# Side-chain substitutions in a minibinder against a YCII-related protein

The target was a YCII-related domain-containing protein from Sordariomycetes.

Target sequence: MSSDASRPAITTPPPGKYEFLVVVPDKPGAQPKRLEVRPKHFEGLTDLVDKGIFKVGGATLHDVPEGTDAAKWSFHGSTIVMVAESVEECKEILRKDIYSTSGVWDVDNAQIWPIPIESRKALRKIG

Starting binder sequence: MKLTLYVFEKSGRKSFILEAGPPTEKVPPYPKDNFVRDPEAFERVARVARAKGHSVVRIDQDALEAAAQ

Here is the predicted structure of the unmutated complex.
């Protein structure tokens, strides 16, 4: 007898992985390409979100949008919380996205910060 | 480079807009295409953003929609 397994807990990364806040800007002039490939970008996100690799995601905007039609928004880039082992892995994951391969994201200028997971670090400390 | 994180609460779900700039008087619309798969991770982001000197603006979307009726 067993219940169906619920989805894996997504609040604490696996050992050796950490949460990172990523703010990746678009390249200058990229908004037409961003809008063109956006459906394929969403297709590529599904697996990452299902696996808990991308925990939070959305556009970064230059100003407050008017209305809910994203095609009319003034995009600065993207904001992502992702699970990875390092900043370098974060960039690898970003570079595989169609936004990178099609010339939208400026990954070299992405700002990436680790997010502290104190309860997990406390369990690992010997003290 | 001050950022503003708008945090929307709607029907027990969270969403967000990140704006490259200080907060404005306008209330942004609910961003249906953004996602918060992990609300606890998102709250950690909000705490870090505030600690780094960025703005966090919380929006009760249900209250706004109720007031508009």
């Amino acid at each position: 007898m067993s219940s169906d397994a619920s989805r894996p807990a997504i609040t604490t990364p696996p050992p050796g992985k950490y949460e990172f806040l990523v703010v990746v800007p678009d390249k200058p002039g990229a908004q037409p390409k961003r809008l063109e490939v956006r459906p394929k970008h969403f297709e590529g996100l599904t697996d990452l979100v299902d696996k808990g690799i991308f925990k939070v995601g959305g556009a970064t905007l230059h100003d407050v949008p008017e209305g809910t039609d994203a095609a009319k928004w003034s995009f600065h880039g993207s904001t992502i919380v992702m699970v990875a082992e390092s900043v370098e892995e974060c960039k690898e994951i970003l570079r595989k996205d169609i936004y990178s391969t099609s010339g939208v994201w400026d990954v070299d200028n992405a700002q990436i910060w680790p997010i502290p997971i104190e309860s997990r670090k406390a369990l690992r400390k010997i003290g | 480079m001050k950022l503003t994180l708008y945090v929307f609460e709607k029907s027990g779900r969270k969403s967000f807009i990140l704006e490259a700039g200080p907060p404005t008087e306008k209330v942004p619309p609910y961003p249906k295409d953004n996602f918060v798969r992990d609300p606890e991770a998102f709250e950690r982001v909000a705490r870090v953003a505030r600690a780094k000197g960025h703005s966090v603006v919380r929006i009760d979307q249900d209250a706004l929609e109720a007031a508009a009726q």

All structures and binding outcomes described here were predicted computationally rather than measured.

## 1. R44W

In the binder's first helix, Arg44 formed a salt bridge with target Glu19, hydrogen-bonded to the backbone of Thr11 and rested against Ile115, close to the like-charged Lys55. Predicted affinity fell when it became tryptophan, and the starting design remained the baseline. The variant could not be placed reliably on the target, so its contacts are unknown, but losing the charge that paired with Glu19 is a plausible cause.

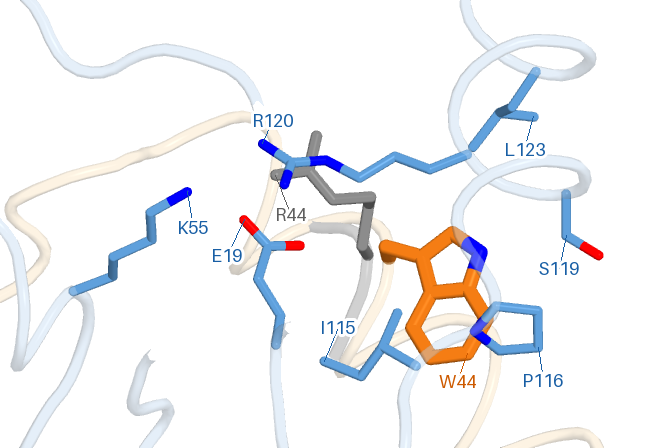
R44W near target Glu19, Lys55 and Ile115, with the old side chain in gray, the new one in orange and target residues in blue. Dashes in these pictures mark polar contacts in a single prediction; only those that persist from model to model count as bonds in the text.

## 2. E19V

The binder's own Glu19, in its second strand, lay against target Asp63 and hydrogen-bonded to the backbone of Val64. The valine variant scored above the baseline and replaced it. Val19 touched both target residues, and neighbouring binder Ala20 gained contact with target His62. The substitution probably removed repulsion from Asp63 while offering Val64 a nonpolar partner well suited to a strand.

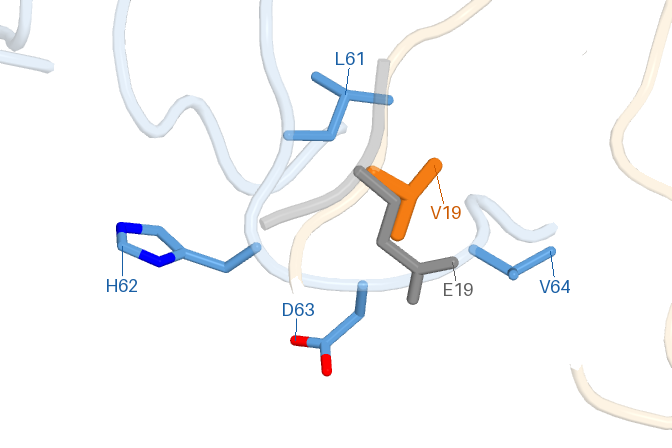
E19V beside the target segment from Leu61 to Val64.

## 3. K26L

This step put leucine in place of Lys26, a binder loop residue that touched target Val64 and formed a salt bridge with Glu66. Predicted affinity was essentially unchanged, and lysine was kept. Leu26 preserved the Val64 contact without the salt bridge, suggesting that this ion pair contributed little overall.

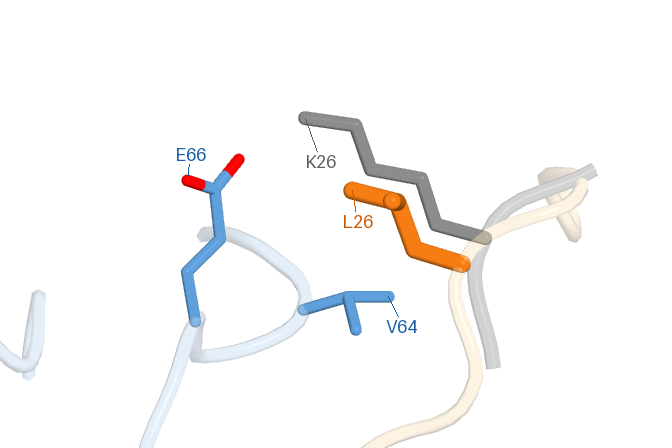
K26L with target Val64 and Glu66.

## 4. V48S

Val48, in the binder's first helix, only grazed target Ile115 and Pro116. With serine there, the design scored level with the baseline and was not carried forward. Ser48 had no persistent contact with the target, so the marginal packing of valine had apparently been worth little.

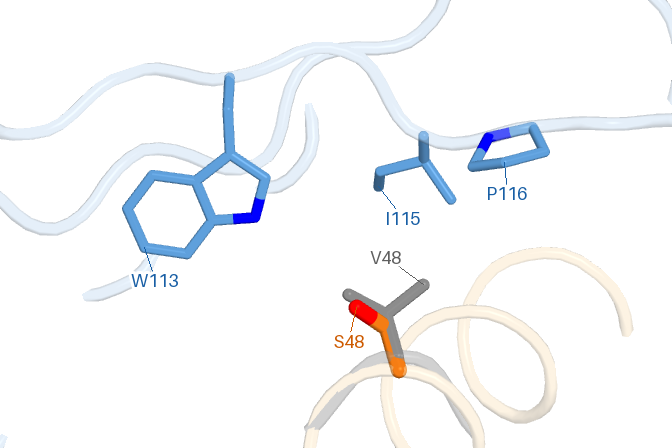
V48S near target Trp113, Ile115 and Pro116.

## 5. D38L

Binder loop residue Asp38 held target Lys55 through both a salt bridge and a backbone hydrogen bond, while touching Ile10 and lying near the target's acidic Glu19. The modelled interaction became weaker with leucine, and the substitution was set aside. Leu38 merely brushed target Thr11 and Lys55. Although nonpolar contacts appeared elsewhere, they seem not to have made up for the lost pairing with Lys55.

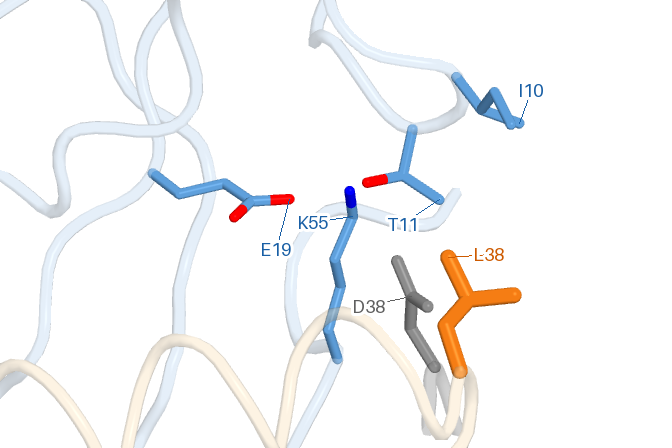
D38L among target Ile10, Thr11, Glu19 and Lys55.

## 6. R37E

The adjacent binder residue, Arg37, contacted target Arg7, Ile10, Val49 and Lys55, with hydrogen bonds to the backbones of Val49 and Lys55. Reversing its charge with glutamate left predicted affinity about the same, and the baseline stood. Glu37 still touched Val49 and Lys55 and kept the main-chain bond to Lys55, which requires no particular side chain. Relief of repulsion from Arg7 may also have offset the contacts lost.

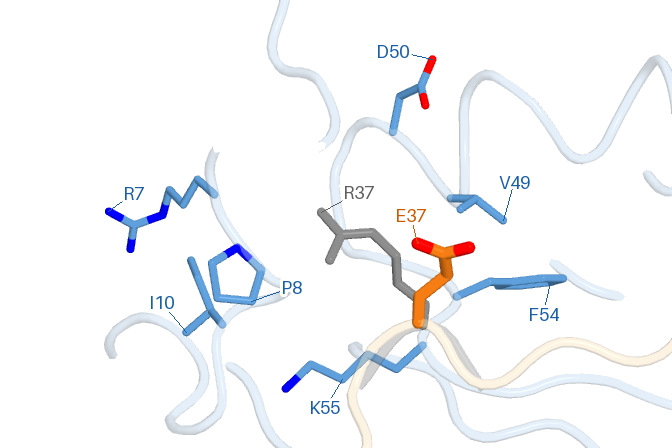
R37E with target Arg7, Ile10, Val49 and Lys55.

## 7. A41K

Ala41, in the binder's first helix, sat against target Lys55. Its lysine variant scored neither above nor below the baseline, so alanine stayed. Lys41 formed a salt bridge with target Glu19 and a hydrogen bond to the Thr11 backbone, but brought positive charge close to Lys55. Binder Asp38 also lost its backbone bond to that lysine, and these gains and costs may have cancelled.

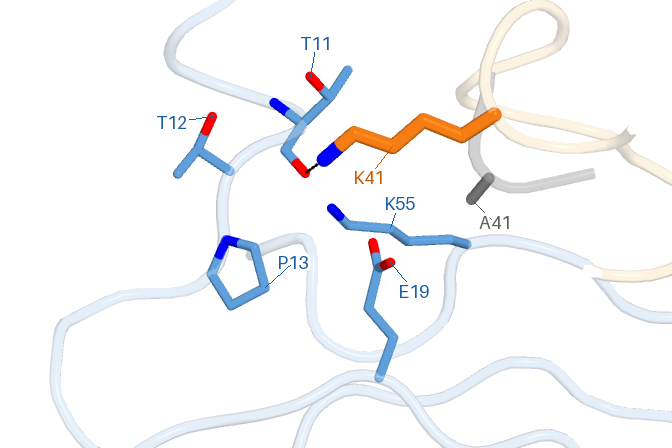
A41K near target Thr11, Glu19 and Lys55.

## 8. N34T and D38Y

Two binder loop residues changed together: Asn34, which lay on target Gly58, became threonine, and Asp38, the partner of target Lys55, became tyrosine. The pair scored below the baseline, and neither was retained. Thr34 still met Gly58. Tyr38 touched target Ile10, Gly52 and Lys55 and hydrogen-bonded to the Val49 backbone, but lacked the salt bridge and backbone bond to Lys55. The effects could not be separated, although the parallel with D38L points to removal of the aspartate.

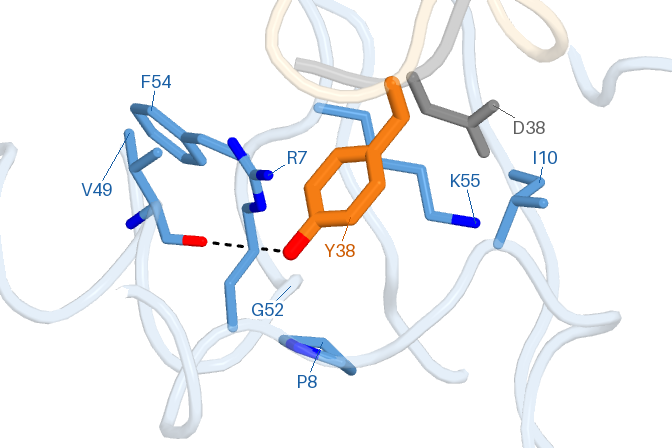
D38Y among target Ile10, Val49, Gly52 and Lys55.

## 9. I17R

Ile17, in the binder's second strand, packed against target Leu61. Predicted affinity rose sharply with arginine, and this variant became the baseline. Arg17 maintained the Leu61 contact and added a hydrogen bond to the backbone of target Ala59. Elsewhere, binder Asn34 reached target Gly57 and binder Phe35 reached target Leu45. Arginine probably suited the site because its aliphatic stem can pack like a nonpolar residue while its tip donates hydrogen bonds.

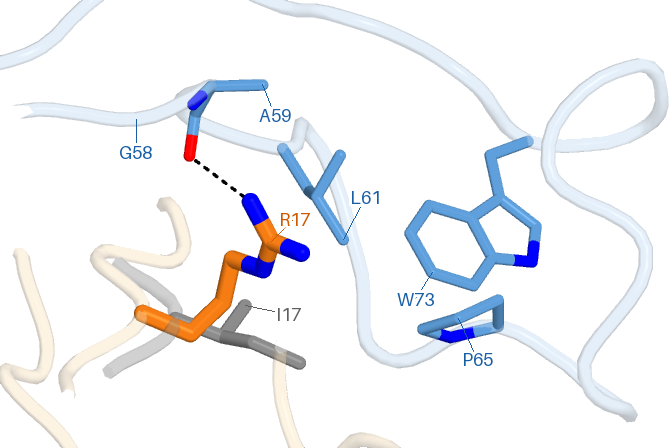
I17R with target Ala59, Leu61 and Trp73.

## 10. V19W

Binder Val19, now in contact with target Leu61, Asp63 and Val64, was exchanged for tryptophan. The modelled interaction became much weaker, and valine was kept. Trp19 touched the same residues as well as target Pro65, but binder Ala20 lost target His62 and binder Pro28 lost target Val64. The bulky ring may have disturbed the surrounding fit, at a cost that its longer reach could not repay.

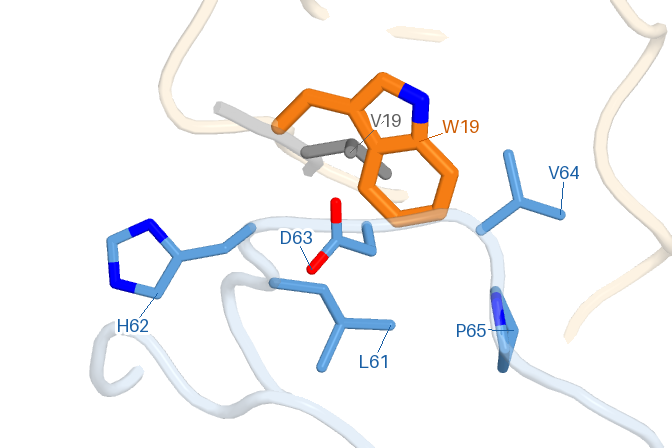
V19W alongside the target segment from Leu61 to Pro65.

## 11. F42L

In the binder's first helix, Phe42 rested on target Val56. Leucine at this position raised predicted affinity and was carried forward. Leu42 had the same partner, while binder Ala41 gained contact with target Lys55, binder Pro28 met target Pro65, and packing on target Val23 and Ile115 was lost. The smaller side chain may have let the helix settle differently, but the contacts gave no clear explanation.

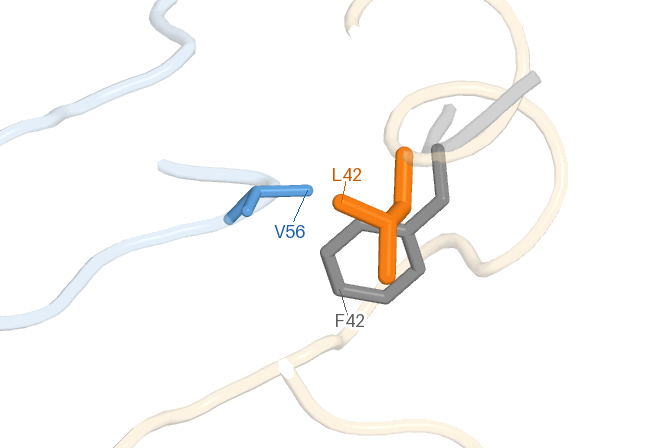
F42L against target Val56.

## 12. A20S

Binder Ala20, in the second strand, made a main-chain hydrogen bond with target Leu61 and touched His62. Substituting serine made no appreciable difference to predicted affinity, and the baseline was unchanged. Ser20 reproduced both interactions, consistent with a position that acted largely through its backbone.

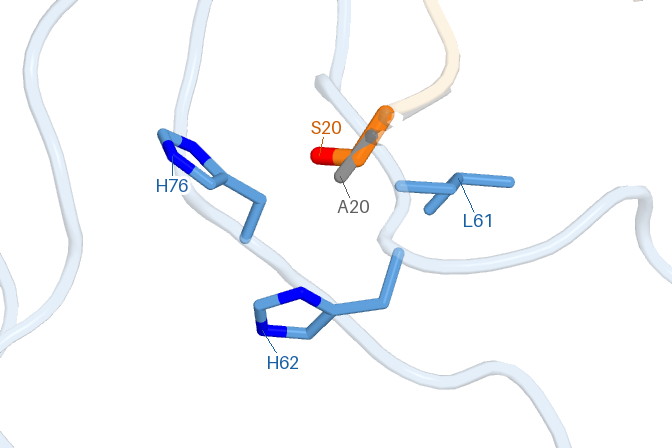
A20S near target Leu61, His62 and His76.

## 13. V19S

This step replaced binder Val19, which lay against target Asp63 and Val64, with serine. Predicted affinity fell, so valine again stayed. Ser19 made only glancing contact with target Leu61, Asp63 and Val64. Together with the glutamate and tryptophan variants, this suggested a site suited to a compact nonpolar side chain, large enough to pack without crowding its neighbours.

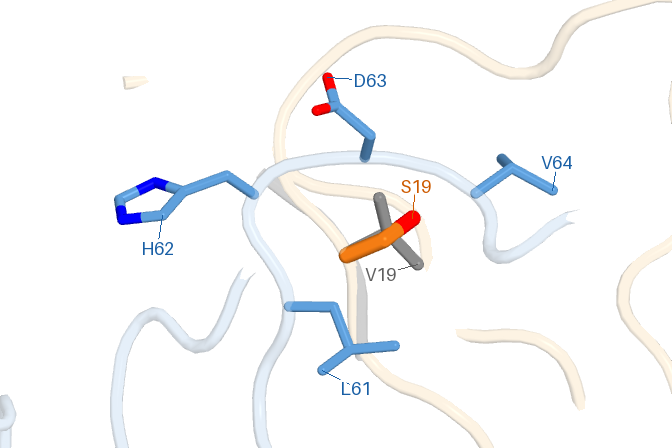
V19S beside target Leu61, His62, Asp63 and Val64.

## 14. F35Y and V48F

Binder loop residue Phe35 lay among target Leu45, Val49 and the stretch from Phe54 to Gly57, with a backbone bond to Gly57. It became tyrosine, while binder Val48, which only skimmed target Leu21, Ile115 and Pro116, became phenylalanine. The modelled interaction grew stronger, and both substitutions entered the baseline.

Tyr35 kept the contacts of its predecessor, whereas Phe48 now packed against target Leu21, Trp113 and Pro116. Better coverage of this hydrophobic patch was the likelier cause, though this step alone could not apportion the gain.

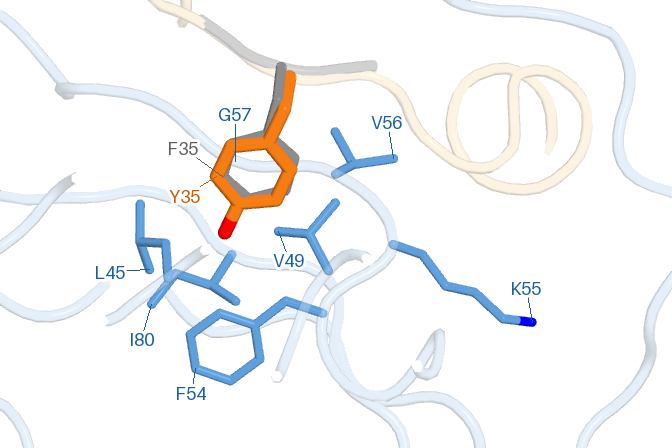
F35Y among target Leu45, Val49 and Phe54 to Gly57.

## 15. E40Y

Glu40, in the binder's first helix, had no lasting contact with the target. The tyrosine variant scored on a par with the baseline and was not adopted. Tyr40 reached target Thr11, but touching this loop residue apparently added little.

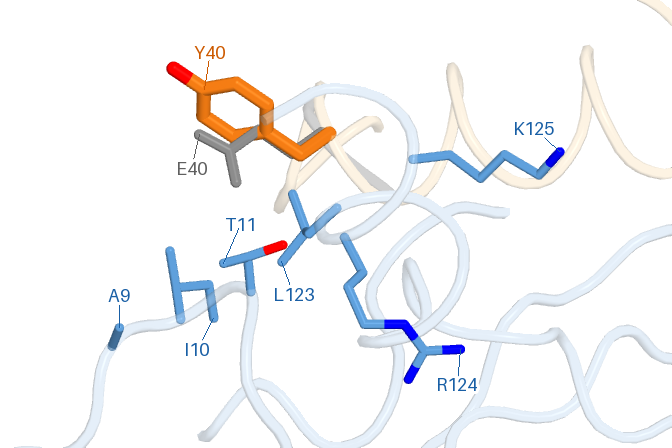
E40Y near target Ala9, Ile10 and Thr11.

## 16. Y35F and E40D

Binder Tyr35, seated among target Leu45, Val49 and Phe54 to Gly57, was returned to phenylalanine, and the unengaged binder Glu40 was shortened to aspartate. Predicted affinity held steady, and the baseline was retained. Phe35 made the same contacts as tyrosine, and Asp40 found no stable partner. Unless the substitutions offset each other, the tyrosine hydroxyl was dispensable, which supports V48F as the source of the gain in step 14.

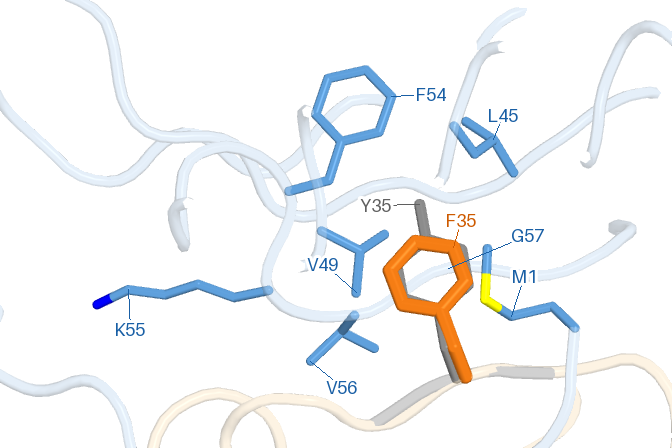
Y35F with target Leu45, Val49 and Phe54 to Gly57.

## The resulting design and the target's preferences

The best design was that of step 14, carrying I17R, E19V, F35Y, F42L and V48F. It scored far above the starting design, and its interface was predicted with confidence.

Final binder sequence: MKLTLYVFEKSGRKSFRLVAGPPTEKVPPYPKDNYVRDPEALERVARFARAKGHSVVRIDQDALEAAAQ

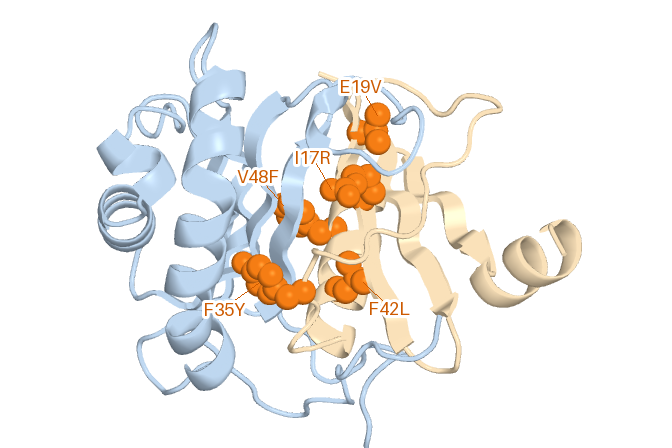
The whole final complex, with the target in pale blue, the binder in pale orange and side chains that differ from the start as orange spheres.

The predictions favor a binder that engages this target through a strand, a loop and a helix. In the strand, binder residues 18 and 20 pair with the backbone of target Leu61. Position 17 is best served, among the residues compared, by arginine, which reaches the backbone of target Ala59 and gave the largest predicted gain. Position 19 favors a compact nonpolar residue such as valine against target Asp63 and Val64.

In the loop, the models accept either phenylalanine or tyrosine at binder position 35, against target Leu45, Val49 and Phe54, and favor aspartate at 38 opposite target Lys55. In the helix, they favor leucine over phenylalanine at 42 against target Val56, arginine at 44 opposite target Glu19, and probably a large hydrophobic residue such as phenylalanine at 48, over target Leu21, Trp113 and Pro116.

Binder positions 20, 26, 37, 40 and 41 tolerated the substitutions tried without predicted benefit. The predictions argue against glutamate, serine and especially tryptophan at position 19, and against trading the charged side chains at 38 and 44 for hydrophobic ones.